Side-chain swaps in a nanobody against a DUF2442 domain-containing protein

The target was a DUF2442 domain-containing protein from Eubacteriales, a member of a family named for its unknown function. The binder was a nanobody, a single antibody domain that reaches its target mainly through three loops, CDR1, CDR2 and CDR3. Structures and outcomes alike were computed, not measured: a gain or loss in binding means only that a structure prediction model rated a variant's interface higher or lower. Residues are numbered sequentially along each chain.

Target sequence: MYIIDDVAYAEDSRPALRVCGVRPLPNHRLWVRFNDGNAKEVDFTPILNDPAFIPLQDEKVFSRAYLDFNTVVWDDGKIDISPDWLYKNGVTVDSVMPA

Starting nanobody sequence: QVQLVESGGGLVQAGGSLRLSCAASGYTDGIHAMGWFRQAPGKEREGVAAMKWSNGITLYADSVKGRFTISRDKGKNTVYLQMDSLKPEDTATYYCAASLLYTSYEYDMHWGQGTQVTVSS

Backbone model:
Amino acid sequence: MYIIDDVAYAEDSRPALRVCGVRPLPNHRLWVRFNDGNAKEVDFTPILNDPAFIPLQDEKVFSRAYLDFNTVVWDDGKIDISPDWLYKNGVTVDSVMPA
Amino acid sequence: QVQLVESGGGLVQAGGSLRLSCAASGYTDGIHAMGWFRQAPGKEREGVAAMKWSNGITLYADSVKGRFTISRDKGKNTVYLQMDSLKPEDTATYYCAASLLYTSYEYDMHWGQGTQVTVSS
């Protein structure tokens, strides 16, 4: 939060974050590329105990991640996750898509 | 901030049925999903079923598809798990769970204290 002329402004005034690439990795991880050029590896283990992500506990379901309108989705669109969560919880890595 | 109270567990013969209930109280405006996990002795906790709160989409683990049905009373912030065709392998402590989403990037998980389900052969 920042203040100009006694008016508080939100910190996140940048353009919306979008996912431009996704590749599932072993052990419940994703490689993800964002519209700012950054790539991250995201470990999903901490969120697998959230009710919204129950089917992802199965690696076969997890490995079928895909993009729908610049958003990572699974299970015919029933499961999604925001680009913001991926960005916040990922570790920056090489921008080259893994094999 | 949100409290979850489970009920409906018990002892049942294989092939039988039970219905679990979980009521959410307190600050419930942020609920994104509600559902059920289970943990058998000596095993890791596993997801069973959940419902996304805004649109009613249901999610199931493969091991319970066709046997378990999740439903809700949205007005009472209550989720139900109808468990049919029960097997001894379904024996576990069943935990209600709620996912709260206050921002697009922060999930807050809450858990009930659990209810025991025992299926004898």

The site on the target combined a loop and the helix after it (Asn49 to Gln57), a strand (Lys78 to Asp80), and a second helix carrying Asp84, Trp85 and Lys88. Much of it was nonpolar, with Pro51 near the middle and charged residues around it. In the starting model, the binder's Ala50, Ala97 and Ser99 packed against Pro51, Leu59 lay over Ala52, Pro55, Lys78 and Ile79, and Tyr105 and Tyr107 covered the Trp85 helix. This nanobody was the first working design.

1. The first round combined K52R/A98G/S99Y, and the triple variant was a far poorer predicted binder, so the starting design was kept. In CDR2, Lys52 had bonded through its side chain to the backbone of the target's Lys78 and formed a salt bridge with Asp80. In CDR3, Ser99 had hydrogen-bonded to Asp50 and packed on Pro51, while Ala98 only grazed Pro51. The model could not place the variant reliably, so its new contacts are unknown. Tyr99 is much larger than serine and may have crowded Pro51, but the round could not separate the three swaps.

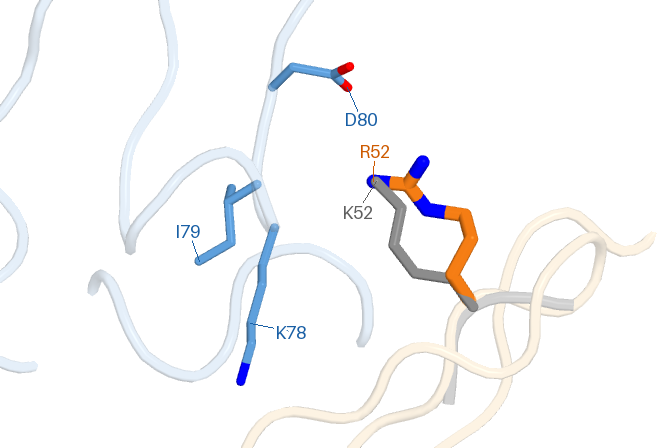
K52R laid onto the earlier pose beside target residues Lys78, Ile79 and Asp80, with the old side chain gray, the new one orange and the target blue. Dashes in these pictures mark polar contacts in a single prediction; the text counts only contacts that most of the models share.

2. A50V/I57S/L59S, all in CDR2, was predicted to be strongly deleterious, and the working design did not change. Ala50 had packed on Pro51, Ile57 on Lys78, and Leu59 across Ala52, Pro55, Lys78 and Ile79. No trustworthy placement came back for the variant. Two of the swaps replaced greasy side chains with small polar ones, which probably weakened the nonpolar packing, though the share of each swap was unresolved.

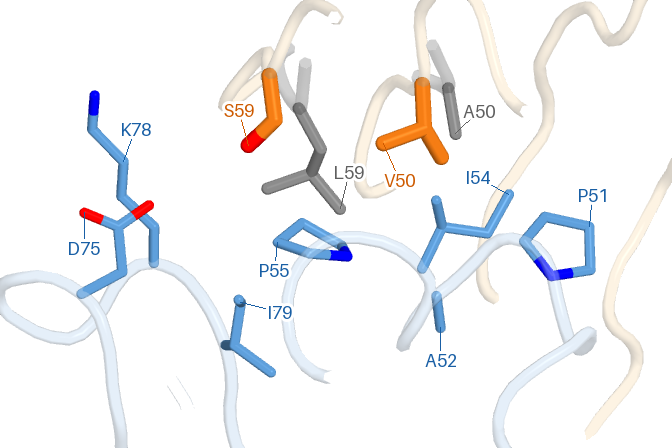
L59S and A50V near target residues Pro51, Ala52, Ile54, Pro55, Asp75, Lys78 and Ile79.

3. A98V, a single swap in CDR3, was a better predicted binder and became the working design. Residue 98 touched the target's Pro51 only lightly, both before and after. The recorded change lay next door in space: the binder's Ala33, in CDR1, now packed on Pro51 as well as Ala52. Valine's extra nonpolar bulk may have helped to fill this region.

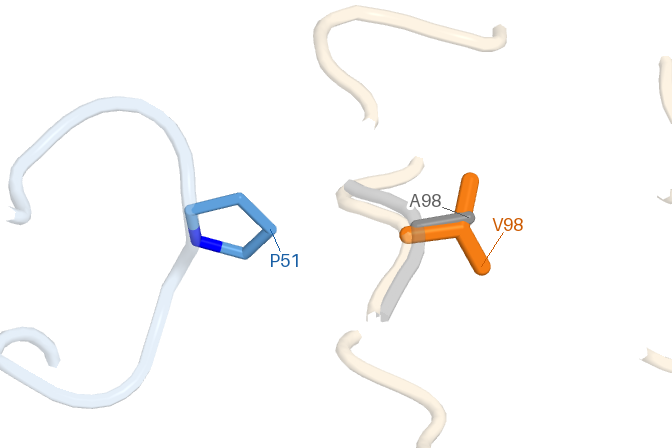
A98V near target residue Pro51.

4. M34A, in CDR1, brought a large predicted loss, and the design with Val98 was retained. Met34 had made only slight contact with Pro51, and the variant had no dependable pose from which to read new contacts. Alanine is much smaller than methionine, so the swap may have left a gap beneath the loops; the slight contact alone does not explain so large a loss.

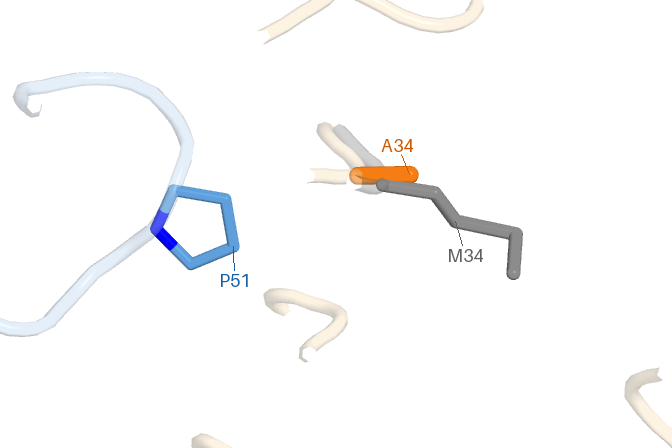
M34A laid onto the earlier pose near target residue Pro51.

5. T58P/Y105R/Y107A was a poorer predicted binder, by a plain margin, and was not carried forward. Thr58 had barely met Lys78, but Tyr105 had packed on Asp84, Trp85 and Lys88, and Tyr107 on Ile47, Phe53 and Trp85. None of the three replacements held a lasting contact with the target, and the hydrogen bond from the backbone of the binder's Ser104 to Ser82 also disappeared. Removing two aromatic rings from the Trp85 patch probably contributed, but the swaps were not tested apart.

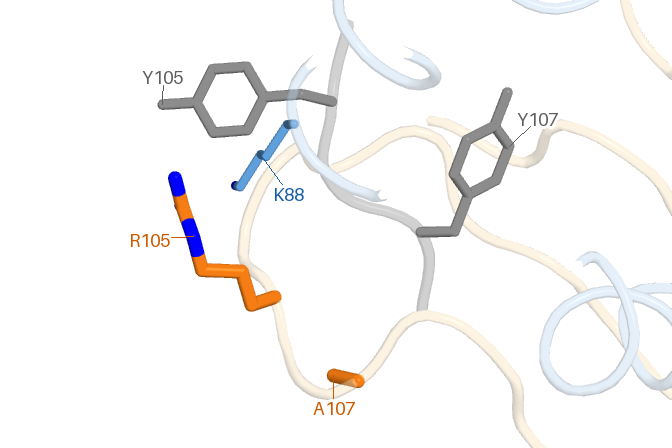
Y105R and Y107A near target residue Lys88, with the old binder laid onto the new pose.

6. S99A was predicted to be strongly deleterious, leaving the working design in place. Ser99 had hydrogen-bonded to Asp50 and packed on Pro51; Ala99 only brushed both residues. His32 of the binder gained packing on Ala52, which did not make up the difference. The likely reason is the loss of the serine hydroxyl, the only polar group on that side chain.

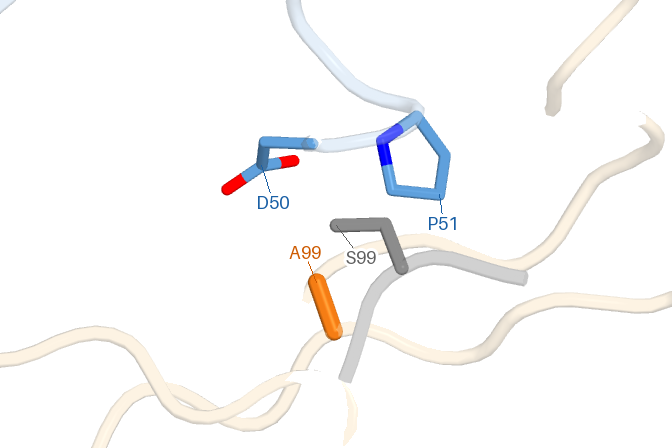
S99A near target residues Asp50 and Pro51.

7. S99Y, now tested alone, also gave a large predicted loss, and the working design stood. Tyrosine keeps a hydroxyl, but places it at the end of a bulky ring. The model gave no reliable position for it, so whether any bond to Asp50 survived is unknown. Size is the probable problem here. This swap was therefore harmful by itself, although K52R and A98G from the first round remained unjudged.

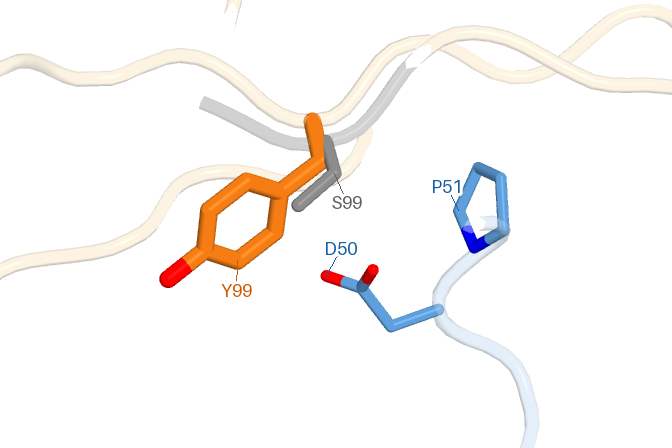
S99Y laid onto the earlier pose near target residues Asp50 and Pro51.

8. V98W/S104R/Y107V, all in CDR3, was a far poorer predicted binder and was set aside. Val98 had touched Pro51 lightly. Ser104 had bonded through its backbone to Ser82 and through its side chain to Asp84, and Tyr107 had packed on Ile47, Phe53 and Trp85. The variant could not be placed with confidence. Val107 lacks the ring that had faced Trp85, a plausible source of loss, but no single swap can be blamed.

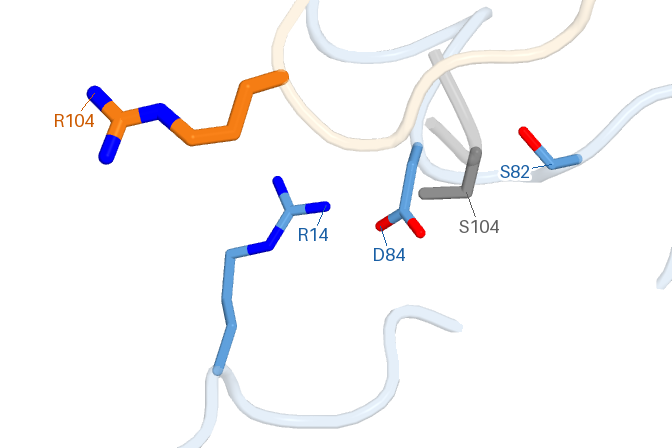
S104R laid onto the earlier pose near target residues Arg14, Ser82 and Asp84.

9. L59E was predicted to be strongly deleterious, and the working design was unchanged. Leu59 had been one of the broadest nonpolar contacts in CDR2, covering Ala52, Pro55, Lys78 and Ile79. Once glutamate replaced it, no reliable pose emerged. A negative charge set among largely nonpolar neighbours is probably costly, even with Lys78 close by.

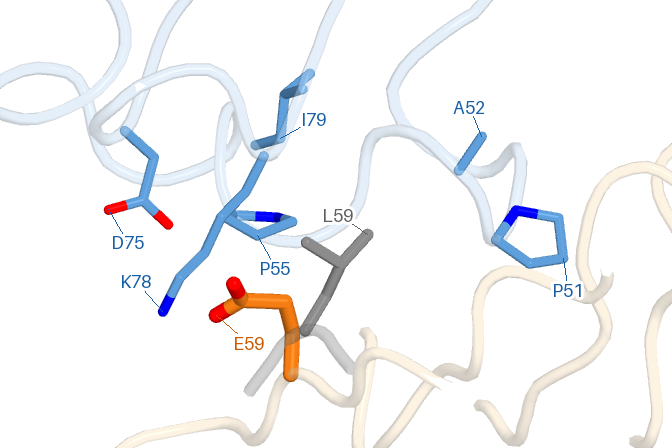
L59E near target residues Pro51, Ala52, Pro55, Asp75, Lys78 and Ile79.

10. T58N, also in CDR2, caused a large predicted loss and was not kept. Thr58 had scarcely touched Lys78, and Asn58 had no lasting contact at all. The backbone hydrogen bond from Ser104 to the target's Ser82 was lost too, as it had been in the earlier variant containing T58P. These small changes do not explain the size of the loss.

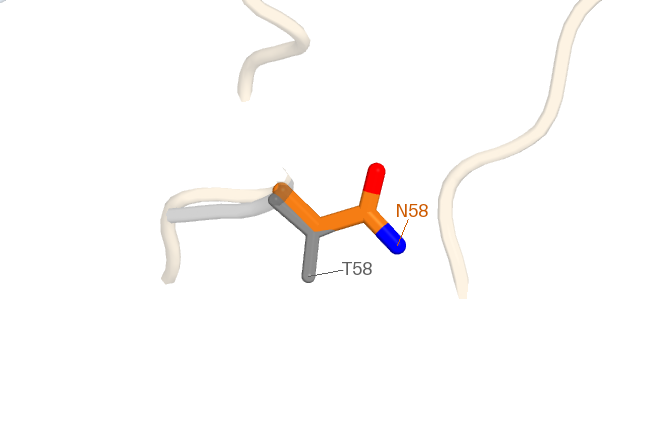
T58N, with no target residue close enough to be drawn.

11. G35L, in CDR1, was a far poorer predicted binder, so the working design carried on. Gly35 had only skimmed Pro51. Leucine adds a sizeable side chain where glycine has none, and crowding is the likeliest explanation, although the variant's own contacts could not be read with confidence.

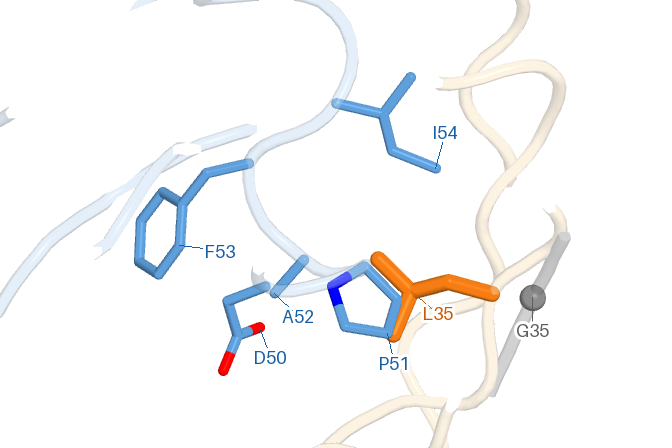
G35L laid onto the earlier pose near target residues Asp50, Pro51, Ala52, Phe53 and Ile54.

12. H32F/Y107W/M109Y was predicted to be strongly deleterious, and the previous design was kept. His32 had made faint contact with Ala52, Tyr107 had packed on Ile47, Phe53 and Trp85, and Met109 on Asp50. The variant's placement was unreliable. Trp107 and Tyr109 are both bulkier than the residues they replaced, so crowding is possible, but the three effects cannot be divided.

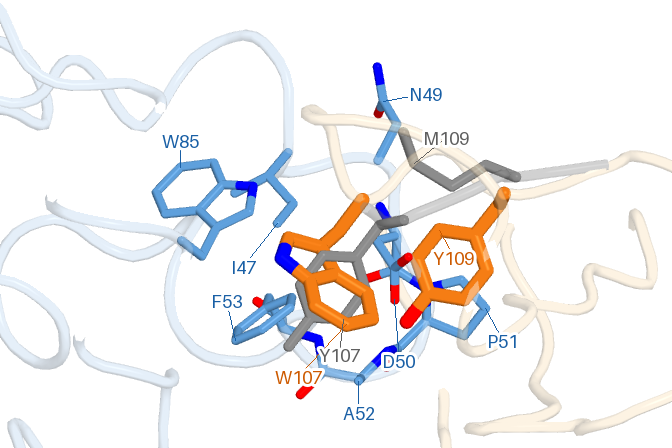
Y107W and M109Y laid onto the earlier pose near target residues Ile47, Asn49, Asp50, Pro51, Ala52, Phe53 and Trp85.

13. A50V, isolated from the second round's triple swap, again brought a large predicted loss, and the working design remained. Ala50 had packed on Pro51, while Val50 had no dependable pose. Valine is only modestly larger, which suggests little spare room at this position. The swap was harmful alone, whatever I57S and L59S had added.

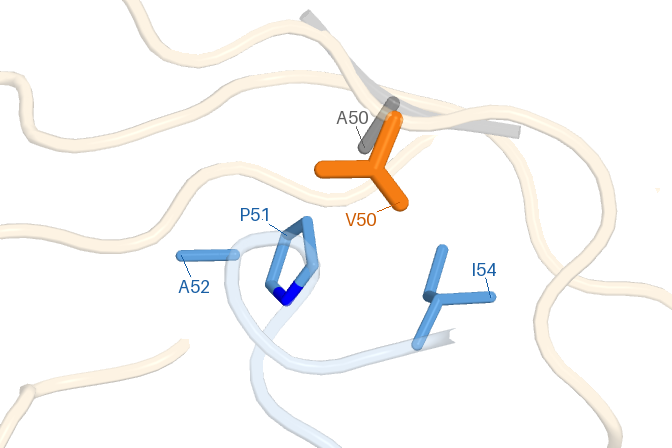
A50V laid onto the earlier pose near target residues Pro51, Ala52 and Ile54.

14. G35W was a far poorer predicted binder and was not adopted. It put the largest natural side chain where Gly35 had lightly met Pro51, and the model again offered no reliable placement. With leucine and tryptophan both failing, the inference of limited space at residue 35 grew stronger.

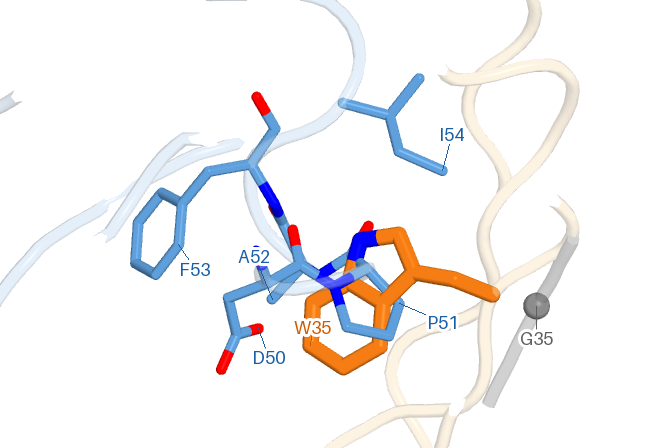
G35W laid onto the earlier pose near target residues Asp50, Pro51, Ala52, Phe53 and Ile54.

15. V98I/T103G/Y105H, in CDR3, was a better predicted binder and became the working design. Ile98 still touched Pro51 only lightly, and residue 103 had no lasting target contact before or after. His105 kept the packing on Asp84 and Trp85 but gave up Lys88, and Ala33 no longer packed on Pro51. The contacts therefore do not explain the gain, which belongs to the three swaps together.

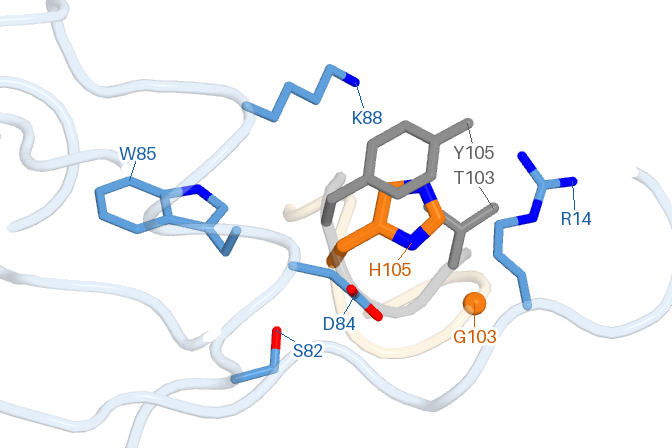
Y105H and T103G near target residues Arg14, Ser82, Asp84, Trp85 and Lys88.

16. M109T, a single CDR3 swap, was predicted to be beneficial and was carried forward. Met109 had packed on Asp50; Thr109 kept that packing and added a hydrogen bond to the same residue. A small polar side chain probably suits the acidic Asp50 better than methionine, which has no comparable hydroxyl.

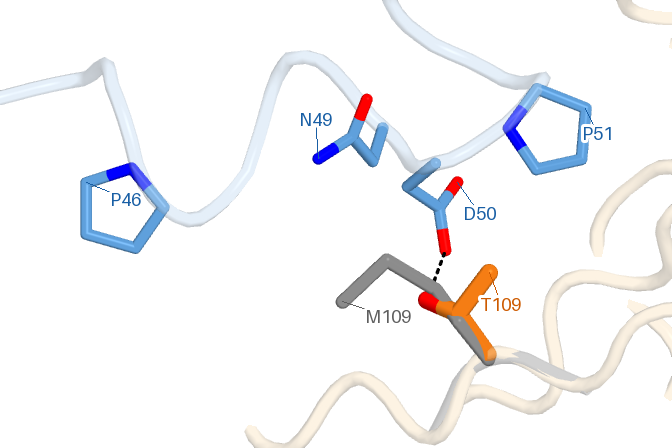
M109T near target residues Pro46, Asn49, Asp50 and Pro51.

17. A97S/E106D/Y107L was predicted to be strongly deleterious, and the design with Thr109 was retained. Ser97 still packed on Pro51, and Asp106 formed a new salt bridge with Lys88. Leu107, however, kept Ile47 and Phe53 but lost Trp85, while His105 also lost Trp85 and Leu59 lost Ile79. Replacing the ring at 107 is a likely contributor, though the swaps came together.

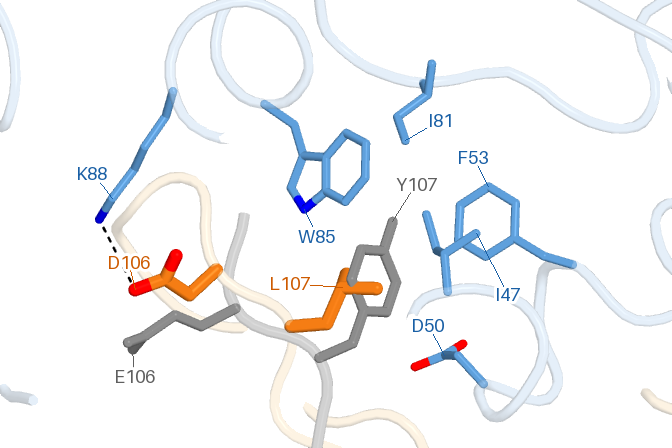
Y107L and E106D near target residues Ile47, Asp50, Phe53, Ile81, Trp85 and Lys88.

The best design overall was the one reached with M109T. It differed from the start by A98I/T103G/Y105H/M109T and was a far better predicted binder.

Final nanobody sequence: QVQLVESGGGLVQAGGSLRLSCAASGYTDGIHAMGWFRQAPGKEREGVAAMKWSNGITLYADSVKGRFTISRDKGKNTVYLQMDSLKPEDTATYYCAISLLYGSHEYDTHWGQGTQVTVSS

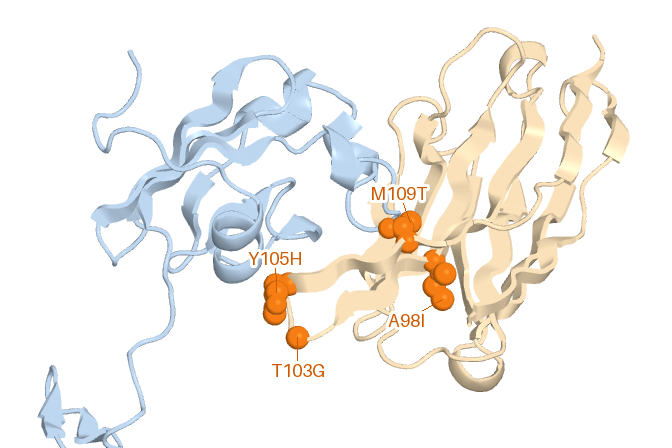
The whole final complex, with the target pale blue, the binder pale orange and the side chains that differ from the start shown as orange spheres.

What this target wants from a binder, as far as the predictions go, is a close nonpolar fit around Pro51 with small polar groups reaching Asp50. They favor serine at 99, where alanine and tyrosine each failed alone, and threonine over methionine at 109. They favor keeping alanine at 50, glycine at 35 and methionine at 34. At 98, valine helped alone and isoleucine appeared in a successful combination; glycine and tryptophan appeared only in failed ones.

Over Ala52, Pro55, Lys78 and Ile79, the predictions favor a greasy residue at 59: glutamate failed alone, and serine failed in company. Thr58 is best left alone, though its contacts do not show why. Near Trp85, tyrosine at 107 looks preferable, since every combination replacing it lost, but no swap there was tested singly. Histidine at 105 is compatible with a better design, without proof that it caused the gain. Lys52 still bonds to the backbone of Lys78 in the final model, and arginine there was never tested alone.

The pitfalls to avoid are added bulk against Pro51 at positions 35, 50 and 99, charge at 59, and trust in a new salt bridge to offset lost packing.